Q: What is the starting design, and how does it sit on its target?

A: It is an 84-residue helical minibinder against a co-chaperone DjlA N-terminal domain-containing protein from Bacteroidales. Every structure and outcome here is predicted, and none comes from measurement.

Target sequence: MDFLEQFVTLTVATVKADREMSQKEIDTIVLLAEGLKLDTETVAKAIKTKMYQHDSAEAIARSVAAENKLVIMQACILVALADNKLKMQEVEFLNKINAALGLPQAAFVLAIASVCQNNPQIEIEGNVTNSDKKD

Starting binder: MSLEEYLKKYFKSGIIKGDEDIGKNPEVEEDFLKVLNKDVENAKKNIRQFKALLEEYKDDPEAKDLVPPIEFAIKIYERVVAEN

The two are predicted to dock like this:
């Protein structure tokens, strides 16, 4: 499995993790692929294919080459944050992917902390509904 | 310092090998503060949000290893508030 397929498989798995797919998340995969200089037509076709496949995301993450681990982890985080919401189910999934990549949990957590601080529109949602306004 | 530079410096190189190491190196803290913008109101919001994450995960045996880095992030956000 080449890097393009690993990238698409893992970012699509992130989209699927909360069972509430958004077009913003899909658009973000394409945008990130473009920045990585991947062929965007190939990426778009792969997204459609991976949306219906049941790959072991953890097994694929374990196969990511050392030089690609941080970029893959950051891509998955950015996809999860694409709609300006971070759900607990996505945090749990990303934690498993980060561990399968062989990265310390601090790498994942501090990446999220940085993105949240540098992008004030992002809200972290609990398993309890949108009750942040009560605080 | 960019987030990418920070992650490469501390996590690719193996300076931070486990979650317990994050609070023991003053450079780790000071460099992370440099990564963050200094928006005080957003830092206050993120303190609240990360405390909610902390409550969710502290008793979860699969996720409690997230607790030390979440506590570290809260500490740094508190510094953003206190120093700006």
């Amino acid at each position: 499995m080449d890097f393009l397929e690993q990238f698409v498989t893992l970012t699509v798995a992130t989209v699927k993790a909360d069972r509430e797919m958004s077009q913003k998340e899909i658009d973000t995969i394409v945008l990130l692929a473009e920045g990585l200089k991947l062929d965007t037509e190939t990426v778009a076709k792969a997204i459609k294919t991976k949306m219906y496949q049941h790959d072991s995301a953890e097994a694929i993450a374990r196969s990511v080459a050392a030089e690609n681990k941080l970029v893959i982890m950051q891509a998955c985080i950015l996809v999860a944050l694409a709609d300006n919401k971070l759900k607990m189910q996505e945090v749990e999934f990303l934690n498993k992917i980060n561990a399968a990549l062989g990265l310390p949990q601090a790498a994942f957590v501090l990446a999220i902390a940085s993105v949240c601080q540098n992008n004030p529109q992002i809200e972290i949602e609990g398993n309890v509904t949108n009750s942040d306004k009560k605080d | 310092m960019s987030l990418e530079e920070y992650l490469k410096k501390y996590f690719k190189s193996g300076i931070i090998k486990g979650d317990e190491d994050i609070g023991k190196n003053p450079e780790v803290e000071e460099d992370f503060l440099k990564v963050l913008n200094k928006d005080v109101e957003n830092a206050k919001k993120n303190i609240r949000q990360f405390k909610a994450l902390l409550e969710e995960y502290k008793d979860d045996p699969e996720a409690k290893d997230l607790v030390p880095p979440i506590e570290f992030a809260i500490k740094i956000y508190e510094r953003v508030v206190a120093e700006n």

The binder lies along the target helix running from Q105 to N118. Binder L3, L7, F11, F32, P69 and F72 cover much of its face, while binder N37, N42 and N46 hydrogen-bond around target C116 and Q117. The binder's fourth helix continues past target I124 toward M88 and E92. This design is the first baseline, and a variant takes over only by improving on it.

Q: What happens with G18P in a loop and Y77L in the fifth helix?

A: The variant is predicted to bind worse. Binder Y77 lies against target A113 and Q117 and hydrogen-bonds to the A113 backbone. Leucine has no hydroxyl and keeps only the Q117 contact. Proline grazes target P104, and the binder moves, taking its L3 off target A111 and S114. Either edit could be responsible.

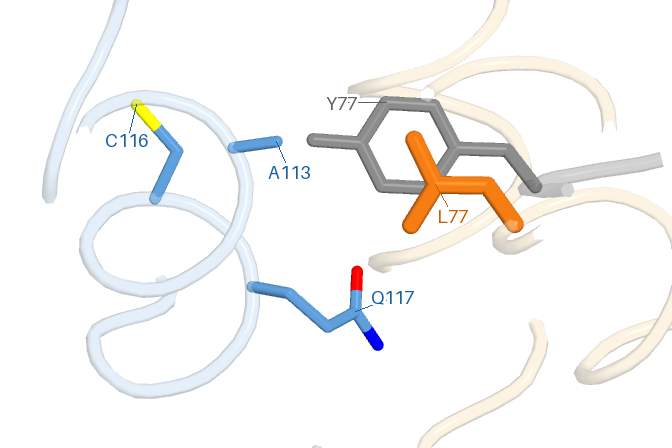
Y77L beside target A113, C116 and Q117, with the old side chain gray, the new one orange and target residues blue. These views use one predicted model apiece and draw its polar contacts as dashes; the text counts only contacts that most of the models share.

Q: How about V35Y with N46I?

A: This is a far poorer predicted binder. Binder N46, in the fourth helix, hydrogen-bonds to target Q117 and the C116 backbone, whereas isoleucine merely rests against Q117. Binder position 35 loses its backbone bond to target N118, and the binder settles differently. The missing bonds are a plausible cause, though the pair cannot apportion blame.

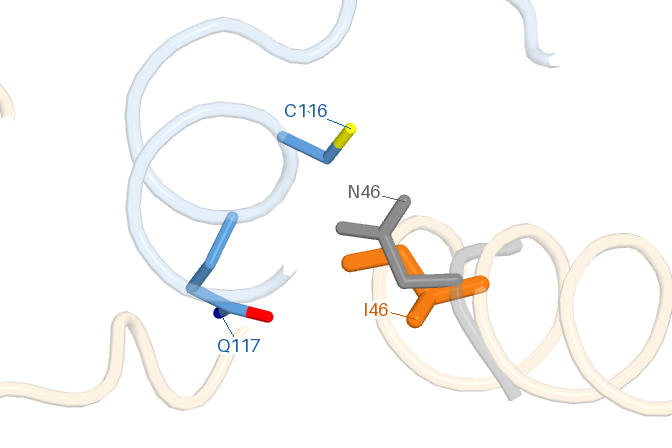
N46I with target C116 and Q117.

Q: What does reversing a loop charge with K17E do?

A: Predicted binding is essentially unchanged. Lysine and glutamate both just brush target P104, so the charge probably matters little here.

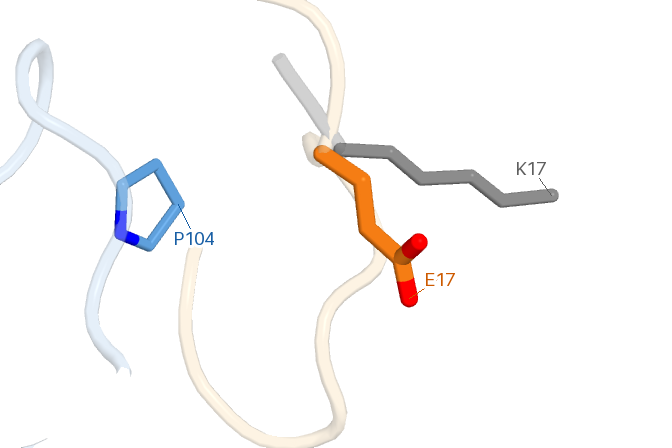
K17E near target P104.

Q: And I16Y together with Q49F?

A: The variant is expected to be a weaker binder. Binder loop position 16 only skims target P104 either way. In the fourth helix, phenylalanine touches target L86 and I124 but gives up glutamine's bond to the I124 backbone. Binder K45 also loses its salt bridge to target E123, and binder N46 its bond to C116. The ring may disturb its neighbours, but it is not tested alone.

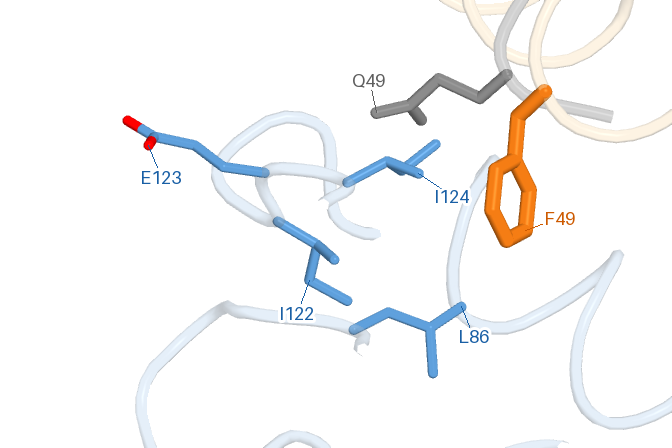
Q49F among target L86, I122, E123 and I124.

Q: What about F11M in the first helix?

A: It makes a poorer predicted binder. The phenylalanine ring covers target P104, A106 and A107, while methionine keeps P104 and turns toward L70 and L103. Binder D19 also lets go of target Q105. A broad, rigid ring seems to suit the small alanines better than a flexible chain does.

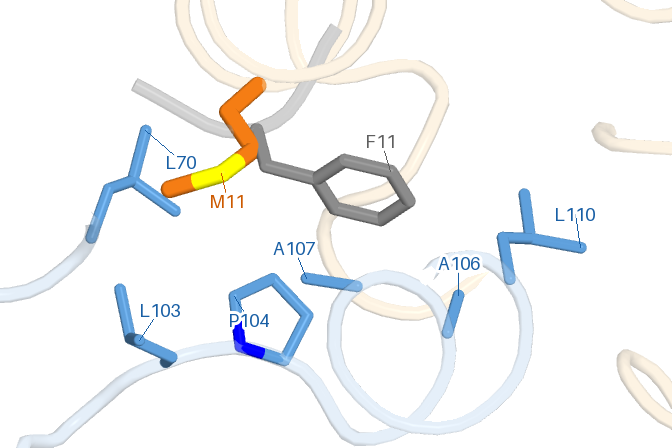
F11M with target L70, L103, P104, A106, A107 and L110.

Q: How does L53V in the fourth helix fare?

A: It is predicted to bind about as well as the baseline. The shorter valine keeps target M88 but no longer reaches I124, which suggests some tolerance in hydrophobic size.

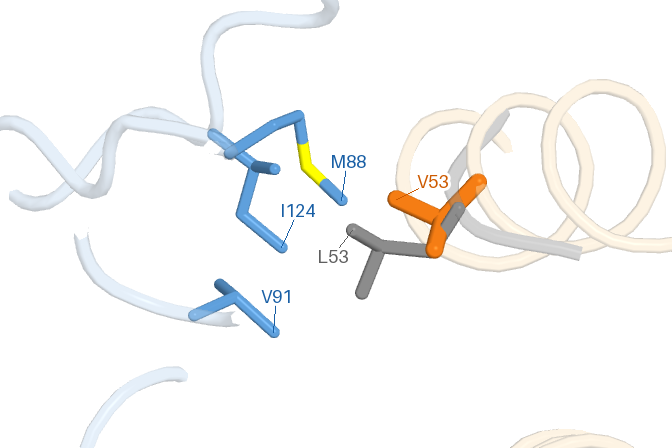
L53V beside target M88, V91 and I124.

Q: What comes of D19L with L66F?

A: Together they are predicted to bind worse. Binder D19, in the second helix, hydrogen-bonds to the backbone of target Q105 and A106; leucine only leans on A106. In the fifth helix, F66 retains target N95, Q105 and F108, adding V109 and a backbone bond to Q105. These gains bring no net benefit, and which edit does the harm is unresolved.

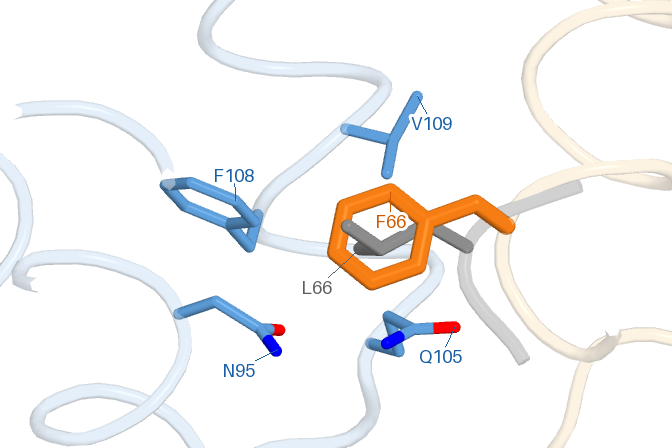
L66F with target N95, Q105, F108 and V109.

Q: What does A63F, in the loop after the fourth helix, do?

A: It gives a better predicted binder and becomes the baseline. Alanine hardly reaches target N95, whereas phenylalanine lies against target E92. Glutamate has a nonpolar stem beneath its charge, and covering that probably extends the interface. The gain comes despite binder L66 leaving target N95 and binder V35 losing its bond to N118.

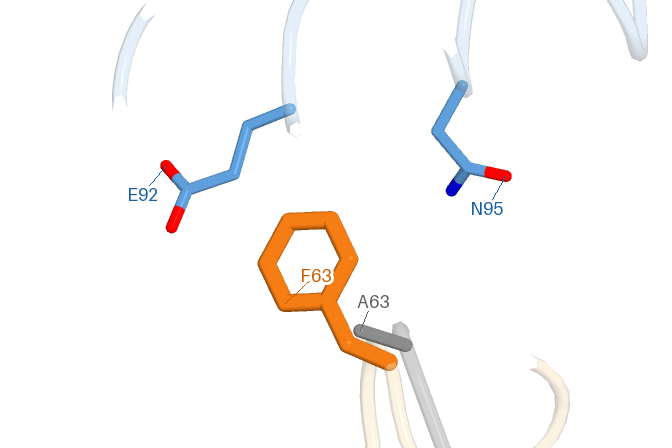
A63F next to target E92 and N95.

Q: What about N46I alone, on this baseline?

A: It is expected to be a much weaker binder. Again the bonds to target C116 and Q117 vanish, leaving only a nonbonded contact with Q117, and binder L36 comes away from target S114. This edit is thus sufficient for a large loss, probably because a hydrocarbon cannot satisfy the polar groups that asparagine's amide pairs with.

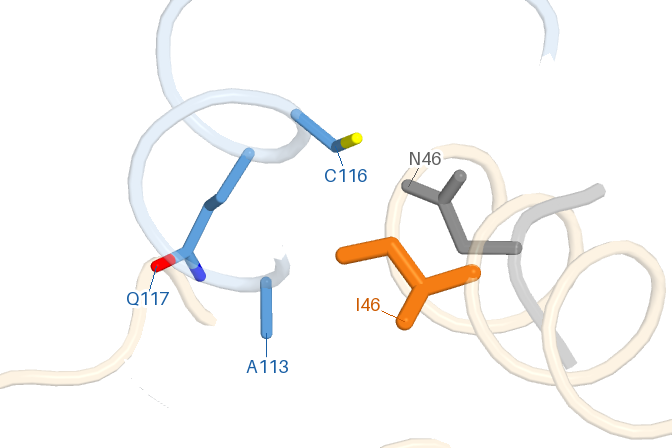
N46I with target A113, C116 and Q117.

Q: And shortening the first helix's leucine with L7V?

A: The prediction hardly moves. Valine keeps target L70 but loses Q74 and A107. Binder F11 and K12 pick up contact with L70, which may compensate.

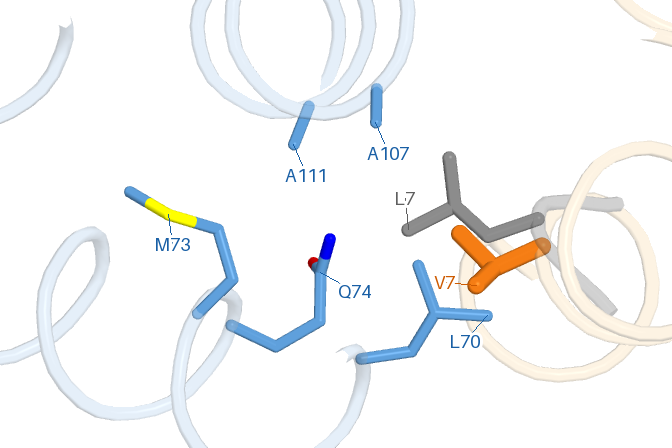
L7V among target L70, M73, Q74, A107 and A111.

Q: What is the effect of E4D in the same helix?

A: Predicted binding stays level. Aspartate hydrogen-bonds to target Q74, which glutamate only grazes. A bond at the rim may gain little because water offers similar partners.

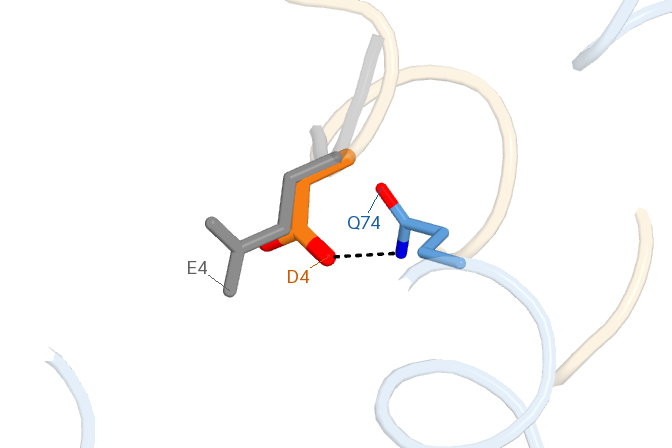
E4D beside target Q74.

Q: How do L36Q and A73Q do together?

A: The variant is predicted to bind far worse. Binder L36 sits in a loop against target S114 and Q117, and glutamine there retains only a faint touch on Q117. In the fifth helix, Q73 presses on target L110 and A113, which alanine scarcely meets. Binder L3 and F32 both lose S114. Lost hydrophobic cover and a polar group crowding a nonpolar patch are both possible causes.

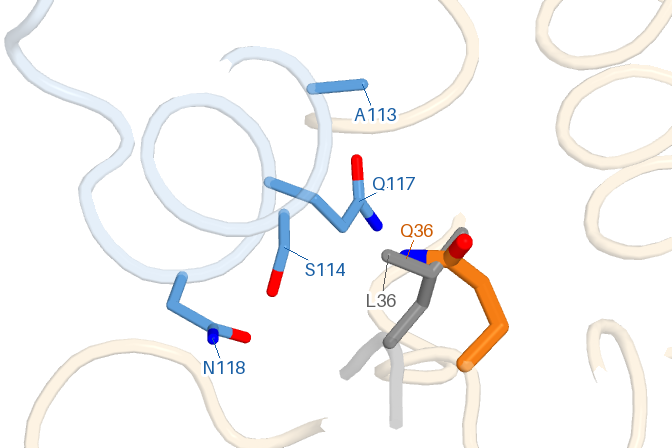
L36Q with target A113, S114, Q117 and N118.

Q: What about K45L with L53H, both in the fourth helix?

A: The result is a much poorer predicted binder. The baseline's K45 bonds to the backbone of target P120 and I122 and forms a salt bridge with E123, while its L53 touches target M88 and I124. The variant cannot be placed reliably, so its contacts are unknown. Leucine cannot make lysine's side-chain bonds, and histidine is more polar than leucine; either could matter.

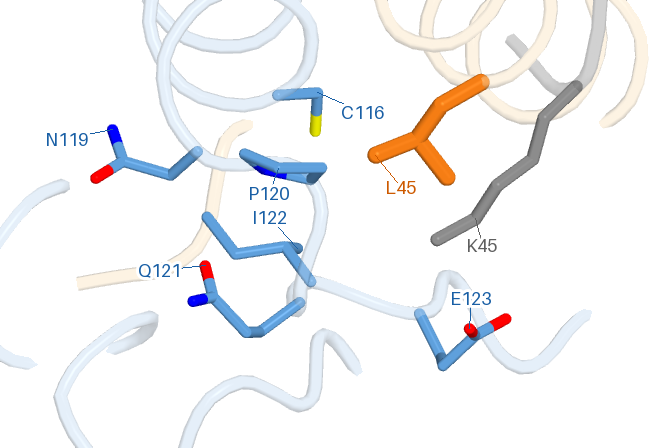
K45L, with the variant laid onto the baseline's pose, beside target C116 and N119 through E123.

Q: And D19N with E62D?

A: The variant is expected to bind much like the baseline. Asparagine drops aspartate's bonds to the backbone of target Q105 and A106, and binder loop position 62 loses a marginal touch on target K96. The D19 bonds therefore look dispensable, so their loss is a doubtful explanation for the earlier D19L and L66F result.

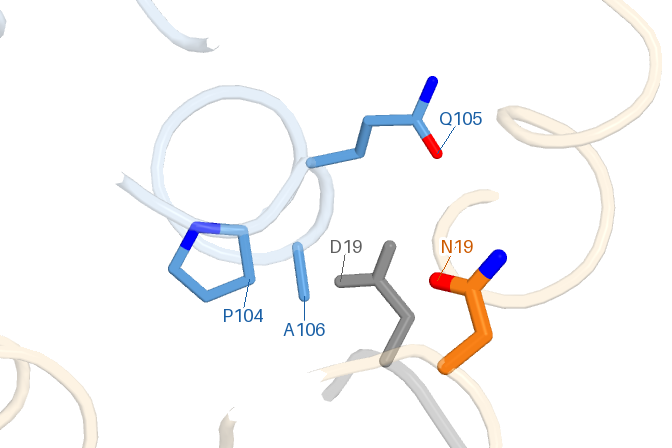
D19N near target P104, Q105 and A106.

Q: What happens with L36K and E56L?

A: A far weaker binder is expected. Lysine at binder position 36 holds neither target S114 nor Q117. In the fourth helix, position 56 trades a hydrogen bond to target N127 for contact with M88. The binder also repositions, losing several first-helix contacts. Both polar replacements of binder L36 accompany large losses, hinting that leucine matters, though each has a companion edit.

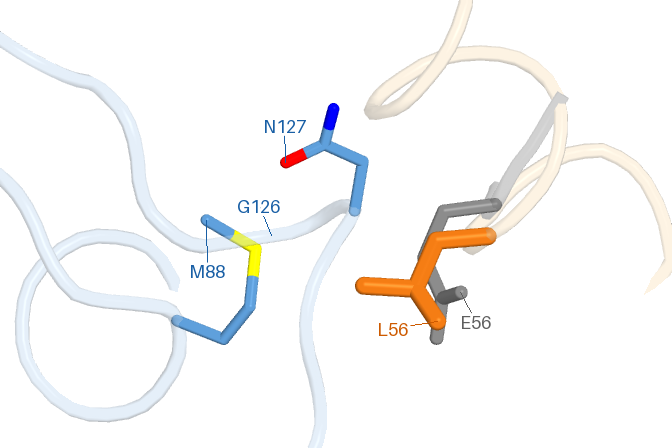
E56L with target M88, G126 and N127.

Q: What about L7F combined with F63A?

A: This variant is predicted to bind worse. Binder F7 keeps target L70 and A107 and exchanges Q74 for L110 and A111, while A63 abandons target E92. Undoing the earlier gain could explain the drop, leaving the effect of L7F uncertain.

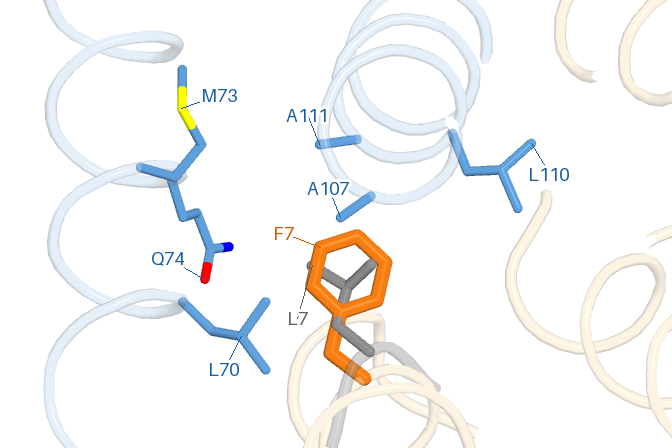
L7F among target L70, M73, Q74, A107, L110 and A111.

Q: What does adding a hydroxyl with F32Y, in the third helix, do?

A: It yields a poorer predicted binder. Phenylalanine rests on target L110, A113 and S114. Tyrosine gains hydrogen bonds to the backbone of L110 and S114 but loses A113, and the binder is displaced, with its L3 and L7 losing contacts. Accommodating the hydroxyl apparently costs more than the bonds return.

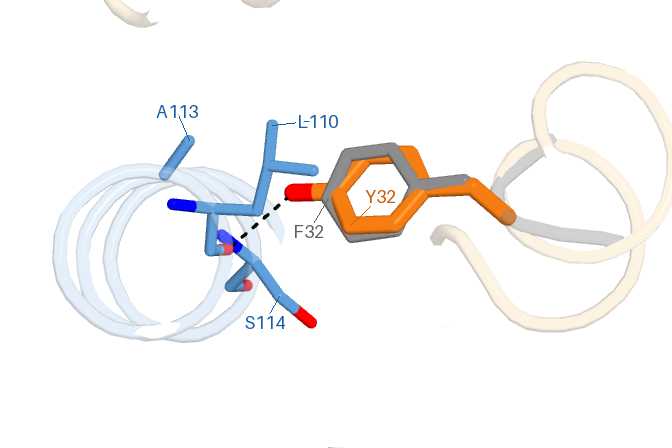
F32Y against target L110, A113 and S114.

Q: And K12N in the first helix?

A: There is no real change in predicted binding. Asparagine sits more firmly against target L70 than lysine does, but a small polar group probably gains little from a leucine.

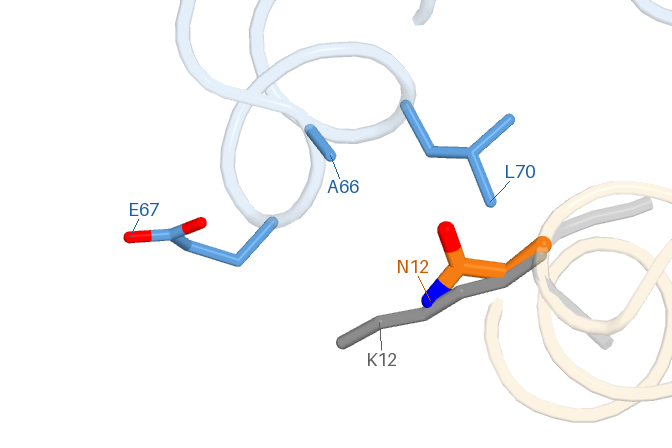
K12N near target A66, E67 and L70.

Q: How does D19N fare with Q49L?

A: The pair is predicted to bind better and becomes the baseline. Binder N19 again just skims target Q105. Leucine at binder position 49 loses the bond to the target's I124 backbone but stays against E123 and I124, and binder Y57 gains a bond to the target's M88 backbone. Leucine may suit that partly nonpolar surface without phenylalanine's bulk. D19N made no difference alongside E62D, which points toward Q49L, but no variant isolates it.

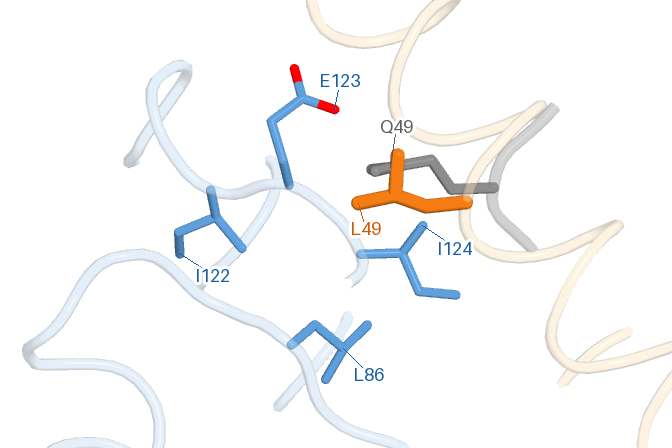
Q49L with target L86, I122, E123 and I124.

Q: Which design is best overall?

A: That last variant, carrying D19N, Q49L and A63F. It is a better predicted binder than the start, and its interface is modelled with confidence.

Final binder: MSLEEYLKKYFKSGIIKGNEDIGKNPEVEEDFLKVLNKDVENAKKNIRLFKALLEEYKDDPEFKDLVPPIEFAIKIYERVVAEN

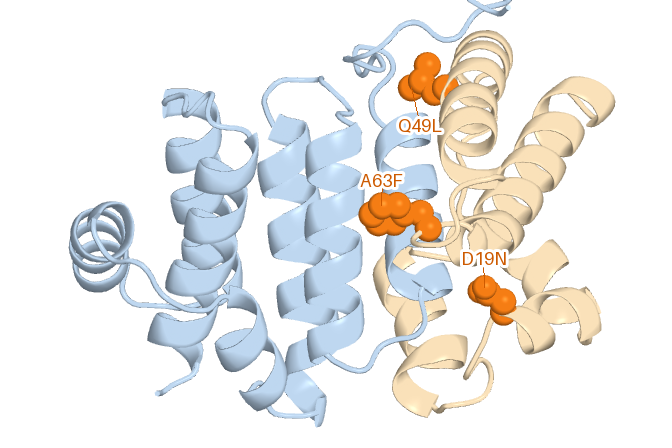
The whole final complex, with the target pale blue, the binder pale orange and side chains that differ from the start as orange spheres.

Q: What does this target want from a binder?

A: The predictions favor nonpolar cover along its main helix and polar partners at that helix's end. The clearest preferences in the binder are phenylalanine at 11 over target P104, A106 and A107, phenylalanine at 32 over L110, A113 and S114, an amide at 46 for C116 and Q117, and a ring at 63 against E92.

Paired edits give softer support for binder L36 against target S114 and Q117, K45 toward the P120 and I122 backbone, L49 beside I124, a small residue at 73, and Y77 bonding to A113. Binder positions 7 and 53 accept leucine or valine, while 4, 12 and 17 tolerate the changes tried.

The predictions argue against replacing the amide at binder position 46 with a hydrocarbon, swapping the ring at 11 for a flexible chain, adding a hydroxyl at 32 and, less certainly, putting polar residues at 36. An extra hydrogen bond is favored only if the surrounding fit survives it.